Shaping a nanobody against an archaeal Nmd3 domain protein

How does a binder cover oily side chains when charged groups and exposed backbone lie right beside them? That was the problem posed by this site on an archaeal Nmd3 N-terminal domain-containing protein, where a helix, strands and loops mixed aromatic rings and isoleucines with glutamates and lysines. Burying nonpolar surface generally helps, but polar groups that lose their water need new partners.

The target sequence was: MSKSTHFNNPKYFEAIIQLRPYNQEVFEFIEKQIQNKNNQEYFISKIEELKTGIDIYFSSQRYARTLGQLLKRKFPKGELLITKKMHTRDRMTDRELSRATVLFRLKKKRDDVKEE

The starting nanobody was: QVQLVESGGGVVQPGRSLRLSCAASGFTNRIIRRGWYRQAPGKQRELVASIFGEGLKINYADSVKGRFTISRDNSKNTMYLQMNSLKPEDTAVYYCATKVLDRFRLYTYWGQGTQVTVSS

Modelled complex:
């Protein structure tokens, strides 16, 4: 039972939330949800900027999956894909980790791209 | 100590231009997003323009696309908003903002605001 080691490792993550493409409204929605949870268990360890979008490395797989479902509800024209990846041994804690990828994808020809 | 100092606001006639500046200092945390927001009387604060990360992703509000341009000069830690073809609807207090990842939190710093008034 070394659960407290997660709270002391700011680089710890169990999920990558992938936004494709970057969309400010989507990012602000996620930001607001994380801020509402505001504690040491639910944190962003890293944000990576890519040409195709952004990757948000998040501490909790369970909450990252919840965020994915909230995104789908808030932006129903988007596509949600959640995959679980193979075990990875954490060198700091010597534990096997399973990680999830929570992909949320927007398409250009949906209602969120308005024409007059 | 973190500071955002805005300048360049004023009173102008419709169709004219203004350039806002936001000088930043004291940031030691990773900057995630920089942007300009505005708030007109009786309205909620709204995003005008933003630069995400290293500048690969720039976003504009629909109401300003084609008229406003956000840019930055990293050597001076200064962000700019070039506002062309100004309209009375652009009248507002303009704020620069910088969002950082501070250990476990996203945190937003705001400038004091600079007034832009467009009237005939």
């Amino acid at each position: 039972m070394s659960k407290s080691t997660h709270f002391n490792n700011p680089k710890y993550f169990e999920a990558i939330i992938q936004l494709r493409p970057y969309n400010q409204e989507v990012f602000e929605f996620i930001e607001k949800q994380i801020q509402n949870k505001n504690n040491q268990e639910y944190f962003i360890s890293k944000i990576e900027e890519l040409k195709t979008g952004i990757d948000i490395y998040f501490s909790s797989q369970r909450y990252a999956r919840t965020l994915g479902q909230l995104l789908k509800r808030k932006f129903p024209k988007g596509e949600l894909l959640i995959t679980k990846k193979m075990h990875t041994r954490d060198r700091m804690t010597d534990r096997e980790l399973s990680r999830a990828t929570v992909l949320f994808r927007l398409k250009k020809k949906r209602d969120d791209v308005k024409e007059e | 100590q973190v500071q955002l100092v805005e300048s360049g606001g004023g009173v102008v006639q419709p169709g004219r231009s203004l350039r806002l500046s936001c000088a930043a200092s004291g940031f030691t945390n990773r900057i995630i997003r920089r942007g300009w927001y505005r708030q007109a009387p009786g309205k909620q604060r709204e995003l005008v323009a933003s630069i995400f990360g290293e500048g690969l992703k720039i976003n504009y509000a629909d109401s300003v696309k084609g008229r406003f341009t956000i840019s930055r000069d990293n050597s001076k830690n200064t962000m700019y908003l070039q506002m062309n073809s100004l309209k009375p609807e652009d009248t507002a207090v303009y704020y620069c903002a910088t969002k950082v990842l501070d250990r476990f939190r996203l945190y937003t710093y705001w400038g004091q605001g600079t007034q832009v008034t467009v009237s005939s």

All the structures and binding outcomes here were computed, and none came from an experiment. Residues are numbered sequentially along each chain, not by an antibody scheme. Each variant was made from, and compared with, the best design so far, the incumbent.

1. The first variant changed G to V at position 53, in CDR2, and was predicted to bind better. Glycine and valine both only grazed target E49, so the contacts did not explain the gain. Valine may have limited the loop's flexibility. This variant became the incumbent.

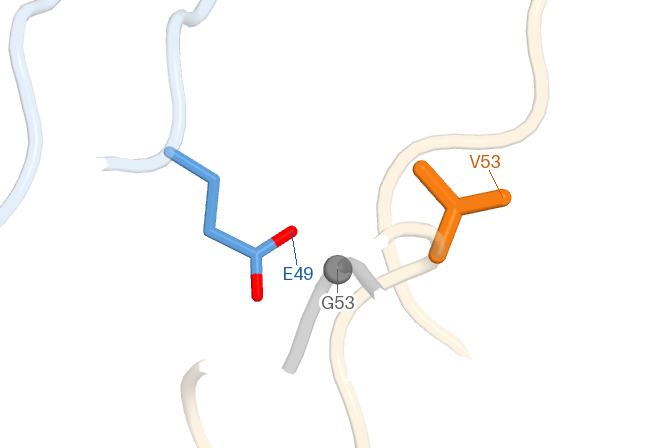
G to V at position 53 beside target E49, with the old side chain gray, the new one orange and target residues blue. In every panel, a dashed line is a polar contact in that particular model; the text counts only contacts that most of the models share.

2. Replacing R with E at position 33, in CDR1, and V with Y at position 53 had a strongly negative predicted effect. The arginine had rested on target F27 and formed salt bridges with E28 and E31 on the same helix. The variant could not be placed reliably on the target. Repulsion between acids was a plausible cause, though the bulky tyrosine could also have interfered.

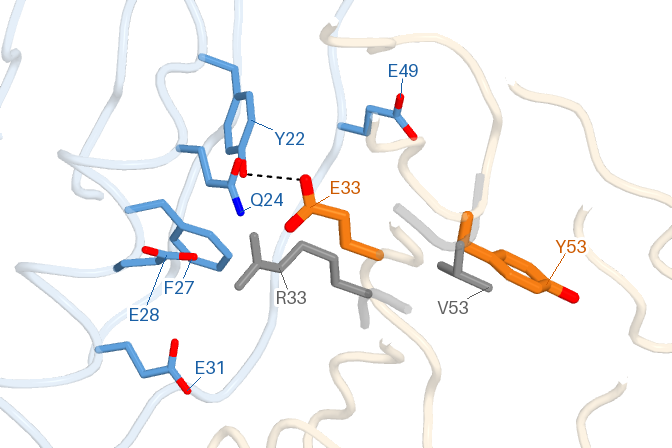
R to E at position 33 and V to Y at position 53, with target F27, E28, E31 and E49.

3. With F to L at position 52 and L to I at position 56, both in CDR2, the nanobody was predicted to bind worse. The phenylalanine had lain against target Y22, F27, E49 and I54, and leucine no longer reached F27. Isoleucine kept the backbone hydrogen bond to target E49 but lost touch with L50. Binder F104 also left target N8, N9 and P10. Thinner packing may have been the cost, and neither replacement was kept.

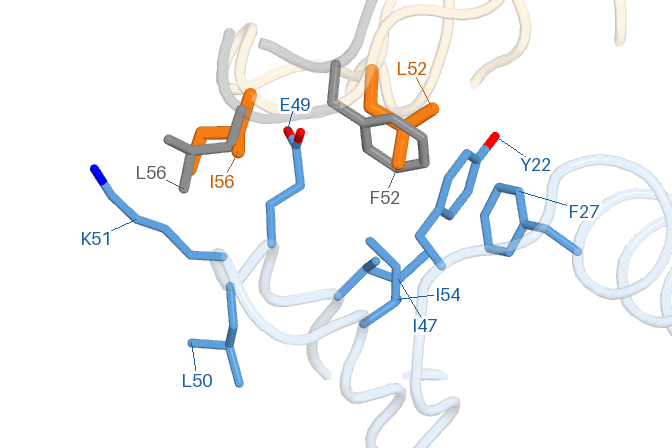
F to L at position 52 and L to I at position 56, with target Y22, F27, E49, L50 and I54.

4. Next came L to F at position 56 and F to W at position 104, in CDR3, a pair that made binding less likely, by the model. The new ring at 56 added target K51 to its contacts with E49 and L50. Tryptophan retained target Q40, F43 and a backbone hydrogen bond to N38, but exchanged N8, N9 and P10 for N39. Either larger side chain could have been responsible, and the incumbent stayed.

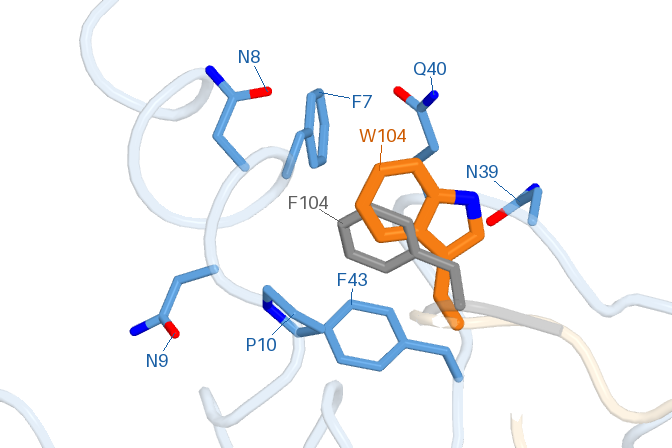
F to W at position 104, with target N8, N9, P10, N39, Q40 and F43.

5. Changing F to Y at position 104 left predicted binding about the same. Tyrosine still lay against target P10, Q40 and F43, and added hydrogen bonds to the backbone of F7 and N9. Those bonds may only have repaid the cost of taking a hydroxyl out of water. Phenylalanine was retained.

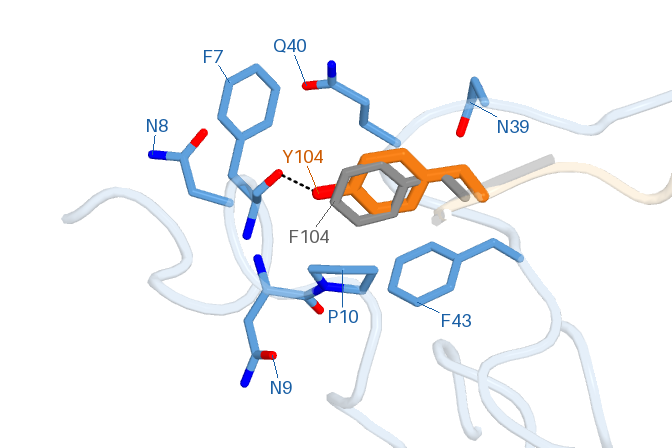
F to Y at position 104, with target F7, N9, P10, Q40 and F43.

6. A variant with E to N at position 54, in CDR2, and F to L at position 104 was predicted to bind far worse. Asparagine preserved the packing and backbone hydrogen bond with target E49, although neighbouring binder G55 lost its own bond to that residue. Leucine held target Q40 and F43 but gave up N8 through P10 and the bond to N38. The larger contact losses were at 104, but the two effects were not separated. Both replacements were dropped.

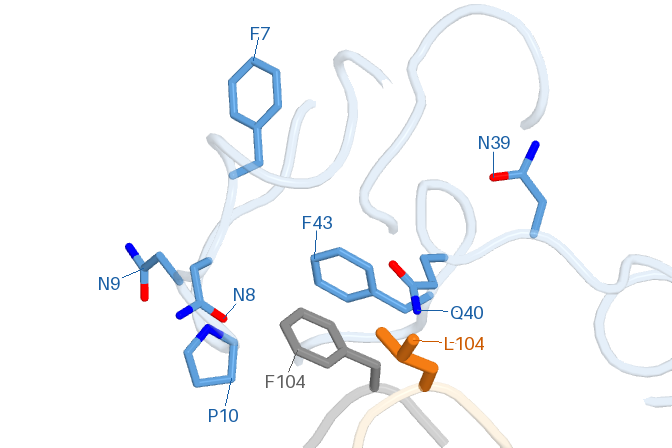
F to L at position 104, with target N8, N9, P10, Q40 and F43.

7. For R to S at position 30, in CDR1, the predicted effect was neutral. Arginine had donated a hydrogen bond to the backbone of target S45, whereas serine found no lasting partner. That bond apparently contributed little, and the incumbent stood.

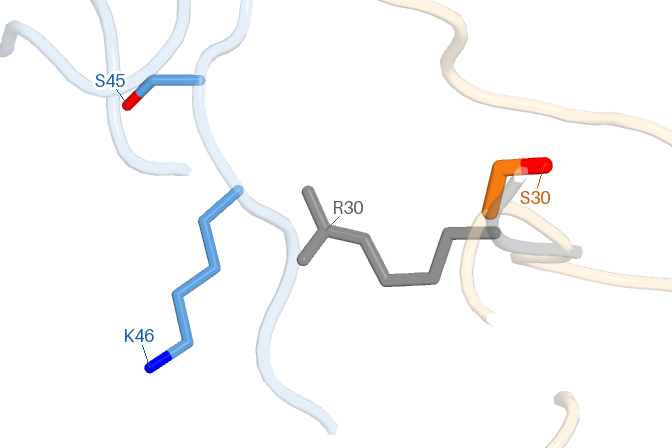
R to S at position 30, with target S45 and K46.

8. By the model, F to S at position 104 made binding much less likely. Of the ring's partners, serine kept only target F43, and the nanobody shifted on the site. Binder L106 gained target I47, but binder F52 lost target F27, binder K57 lost target G53, and binder G55 lost its bond to target E49. In this setting, the ring seemed to help steady the whole arrangement. Serine was not kept.

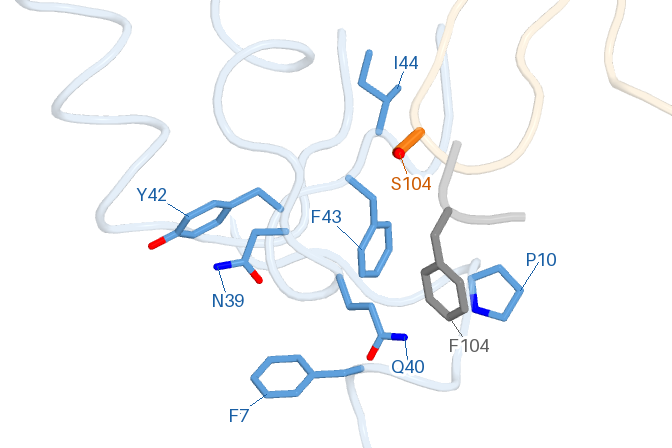
F to S at position 104, with target P10, Q40, F43 and I44.

9. Combining K to N at position 57, in CDR2, with F to G at position 104 had a positive predicted effect. Asparagine gave up lysine's contacts with target K51 and G53, kept Y22 and the backbone bonding with E49 and L50, and added a hydrogen bond to E49. Glycine traded the ring's contacts for a hydrogen bond between its own backbone and that of target I44. Binder K99, L101 and R105 gained target F27, K46 and Q35, respectively, while binder G55 lost its bond to target E49. Glycine may have allowed a loop shape that serine could not easily adopt, though asparagine could also have supplied the gain. Both replacements entered the incumbent.

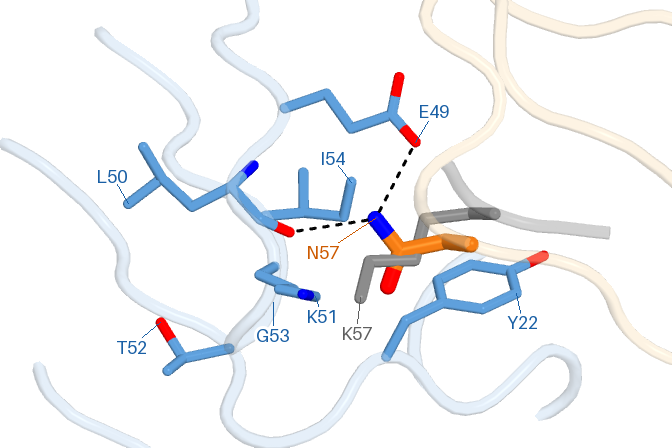
K to N at position 57, with target Y22, E49, L50, K51 and G53.

10. The variant carrying L to I at position 56 and L to F at position 106, in CDR3, was predicted to bind worse. Position 56 kept the same partners. Phenylalanine added packing against target F27 and Q35 to leucine's E31, I44 and I47, but binder K99, L101 and R105 lost their packing on target F27, K46 and Q35. The ring may have crowded its neighbours, although a cost from isoleucine could not be excluded. The incumbent held.

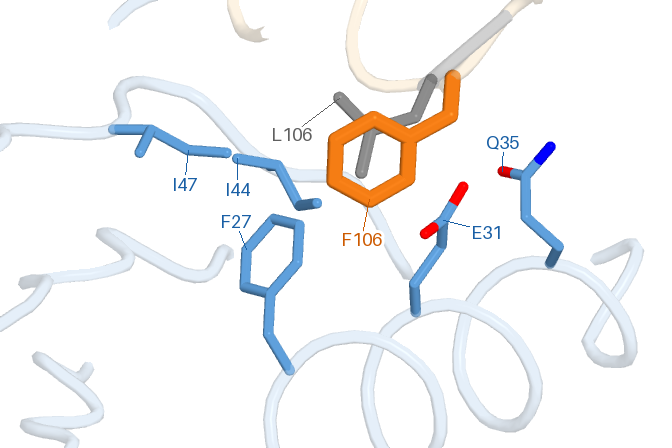
L to F at position 106, with target F27, E31, Q35, I44 and I47.

11. Within CDR3, K to R at position 99 and L to I at position 101 together had a strongly negative predicted effect. Arginine preserved the salt bridge to target E31 but lost lysine's contact with F27. Isoleucine touched target K46 and I47 instead of I44 and K46, and binder L106 came away from target I47. Conserving charge and hydrophobicity was not enough, which suggested that shape mattered at one or both positions. Neither replacement was carried forward.

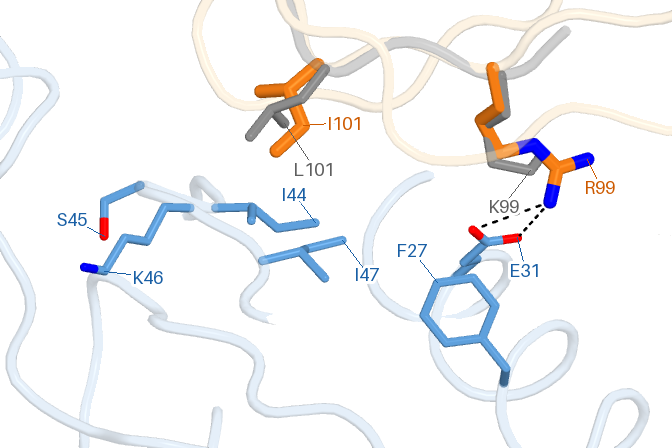
K to R at position 99 and L to I at position 101, with target F27, E31, I44, K46 and I47.

12. After G to H at position 55, in CDR2, the nanobody was about as likely to bind, by the model. Both residues merely brushed target E49, and binder E54 stopped packing against it. There seemed to be room for a side chain but little for it to do, so glycine stayed.

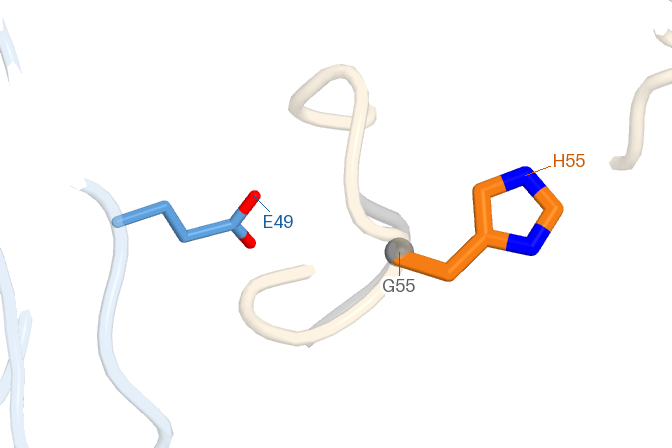
G to H at position 55, with target E49.

13. On its own, E to N at position 54 made no appreciable difference to predicted binding. Packing against target E49 disappeared, but the backbone hydrogen bond, which needs no particular side chain, survived. This pointed toward the leucine at 104 as the trouble in variant 6, although the incumbent had changed since then. Glutamate remained.

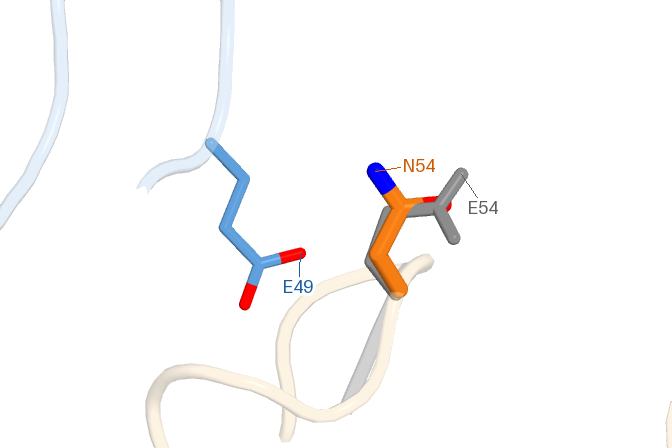
E to N at position 54, with target E49.

14. The replacement of N to T at position 57 was predicted to bind about equally well. Threonine kept target Y22 and the hydrogen bonding to E49. The bond to the backbone of target L50 went, as did binder F52's contact with target F27. A different small polar residue apparently sufficed, but it did not displace the incumbent.

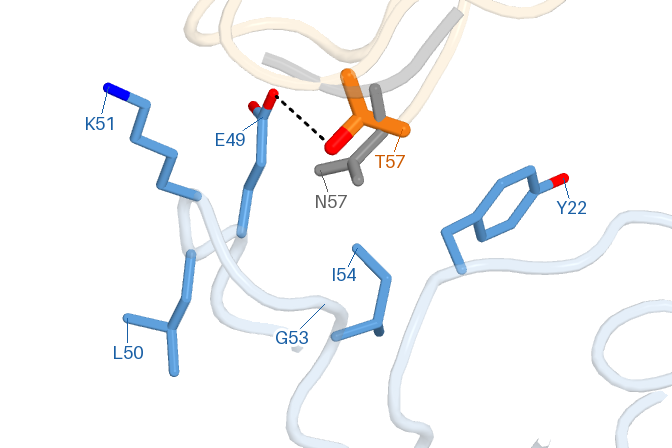
N to T at position 57, with target Y22, E49 and L50.

15. With R to W at position 33 and L to I at position 106, binding became more likely, by the model. Tryptophan, like arginine, formed a hydrogen bond to target Y22, but the salt bridge to E28 was gone. Isoleucine kept target E31, I44 and the backbone bond to Q35, while both it and binder I32 lost target I47. Meanwhile, binder S50 gained a hydrogen bond to target Y22, and binder N57 settled against target G53 and I54. A closer fit around that tyrosine may have outweighed the losses, though neither replacement could be credited alone. The pair became part of the incumbent.

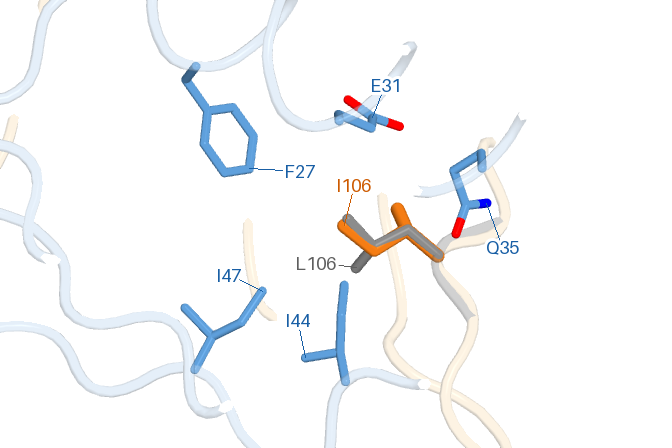
L to I at position 106, with target E31, Q35, I44 and I47.

16. For F to S at position 52 with N to Q at position 57, the predicted effect was negative. Serine formed a hydrogen bond to target E49 but abandoned Y22, F27 and I54. The longer glutamine bonded to the backbone of target L50 and G53 but lost E49, and binder L56 also lost its backbone bond to that glutamate. New contacts elsewhere, including binder W33 with target Q24, apparently did not make up for the disrupted CDR2. The variant was set aside.

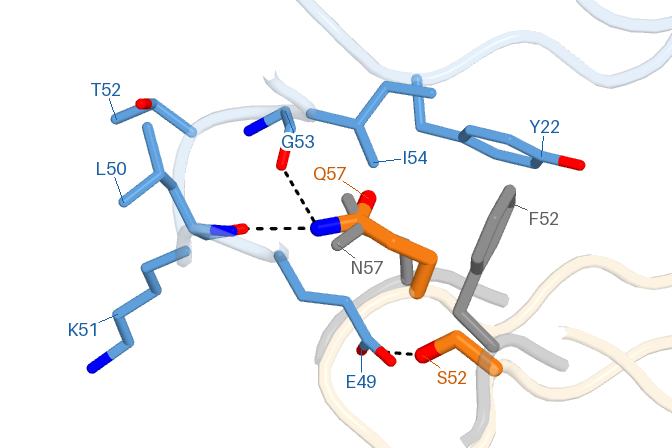
F to S at position 52 and N to Q at position 57, with target Y22, E49, L50, G53 and I54.

17. Changing I to F at position 106 gave a variant predicted to bind worse. The ring added packing on target F27, Q35 and I47, yet binder S50 lost its bond to target Y22, and binder N57 withdrew from target G53 and I54. As variant 10 had hinted, bulk here seemed to buy local contact at the expense of the fit elsewhere. Isoleucine stayed.

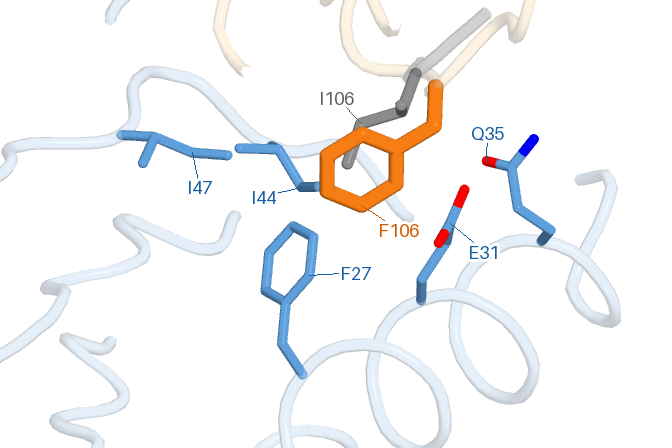
I to F at position 106, with target F27, E31, Q35, I44 and I47.

The best design overall was variant 15, which differed from the start by W33, V53, N57, G104 and I106. It was predicted to bind far better than the starting nanobody, and its interface was modelled with confidence.

Its sequence was: QVQLVESGGGVVQPGRSLRLSCAASGFTNRIIWRGWYRQAPGKQRELVASIFVEGLNINYADSVKGRFTISRDNSKNTMYLQMNSLKPEDTAVYYCATKVLDRGRIYTYWGQGTQVTVSS

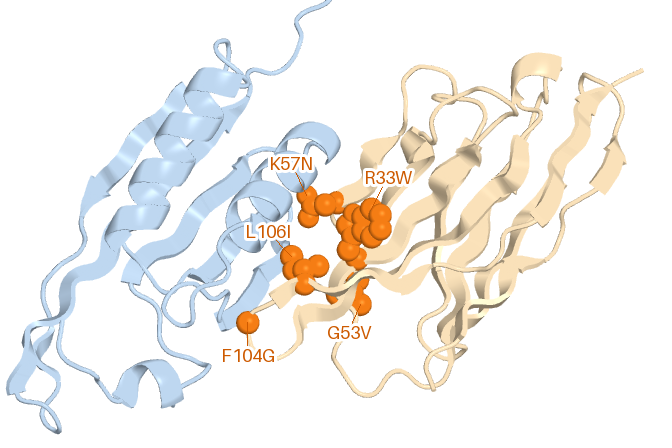
The whole final complex, with the target pale blue, the binder pale orange and the side chains that differ from the start as orange spheres.

What, then, did this target want? In CDR2, the predictions favored an aromatic F52 over target Y22, F27 and I54, backbone hydrogen bonds from binder positions 54, 56 and 57 to target E49, and a small polar residue, asparagine or threonine, at 57. Valine was preferred to glycine at binder position 53, while 30, 54 and 55 tolerated the single replacements tried. In CDR1, the favored design offered target Y22 a hydrogen bond from W33 and needed no salt bridge there.

In CDR3, the predictions favored K99 against target E31 and F27, with aliphatic L101 and I106 around target I44. Position 104 worked either as phenylalanine or tyrosine against target P10 and F43 or, in the best design and alongside binder N57, as a glycine pairing with the target's backbone. The predictions argued directly against serine at 104 and phenylalanine at 106. With less certainty, because these replacements came in pairs, they also discouraged an acid at 33, a smaller residue at 52, leucine or tryptophan at 104, and seemingly conservative swaps at 99 and 101.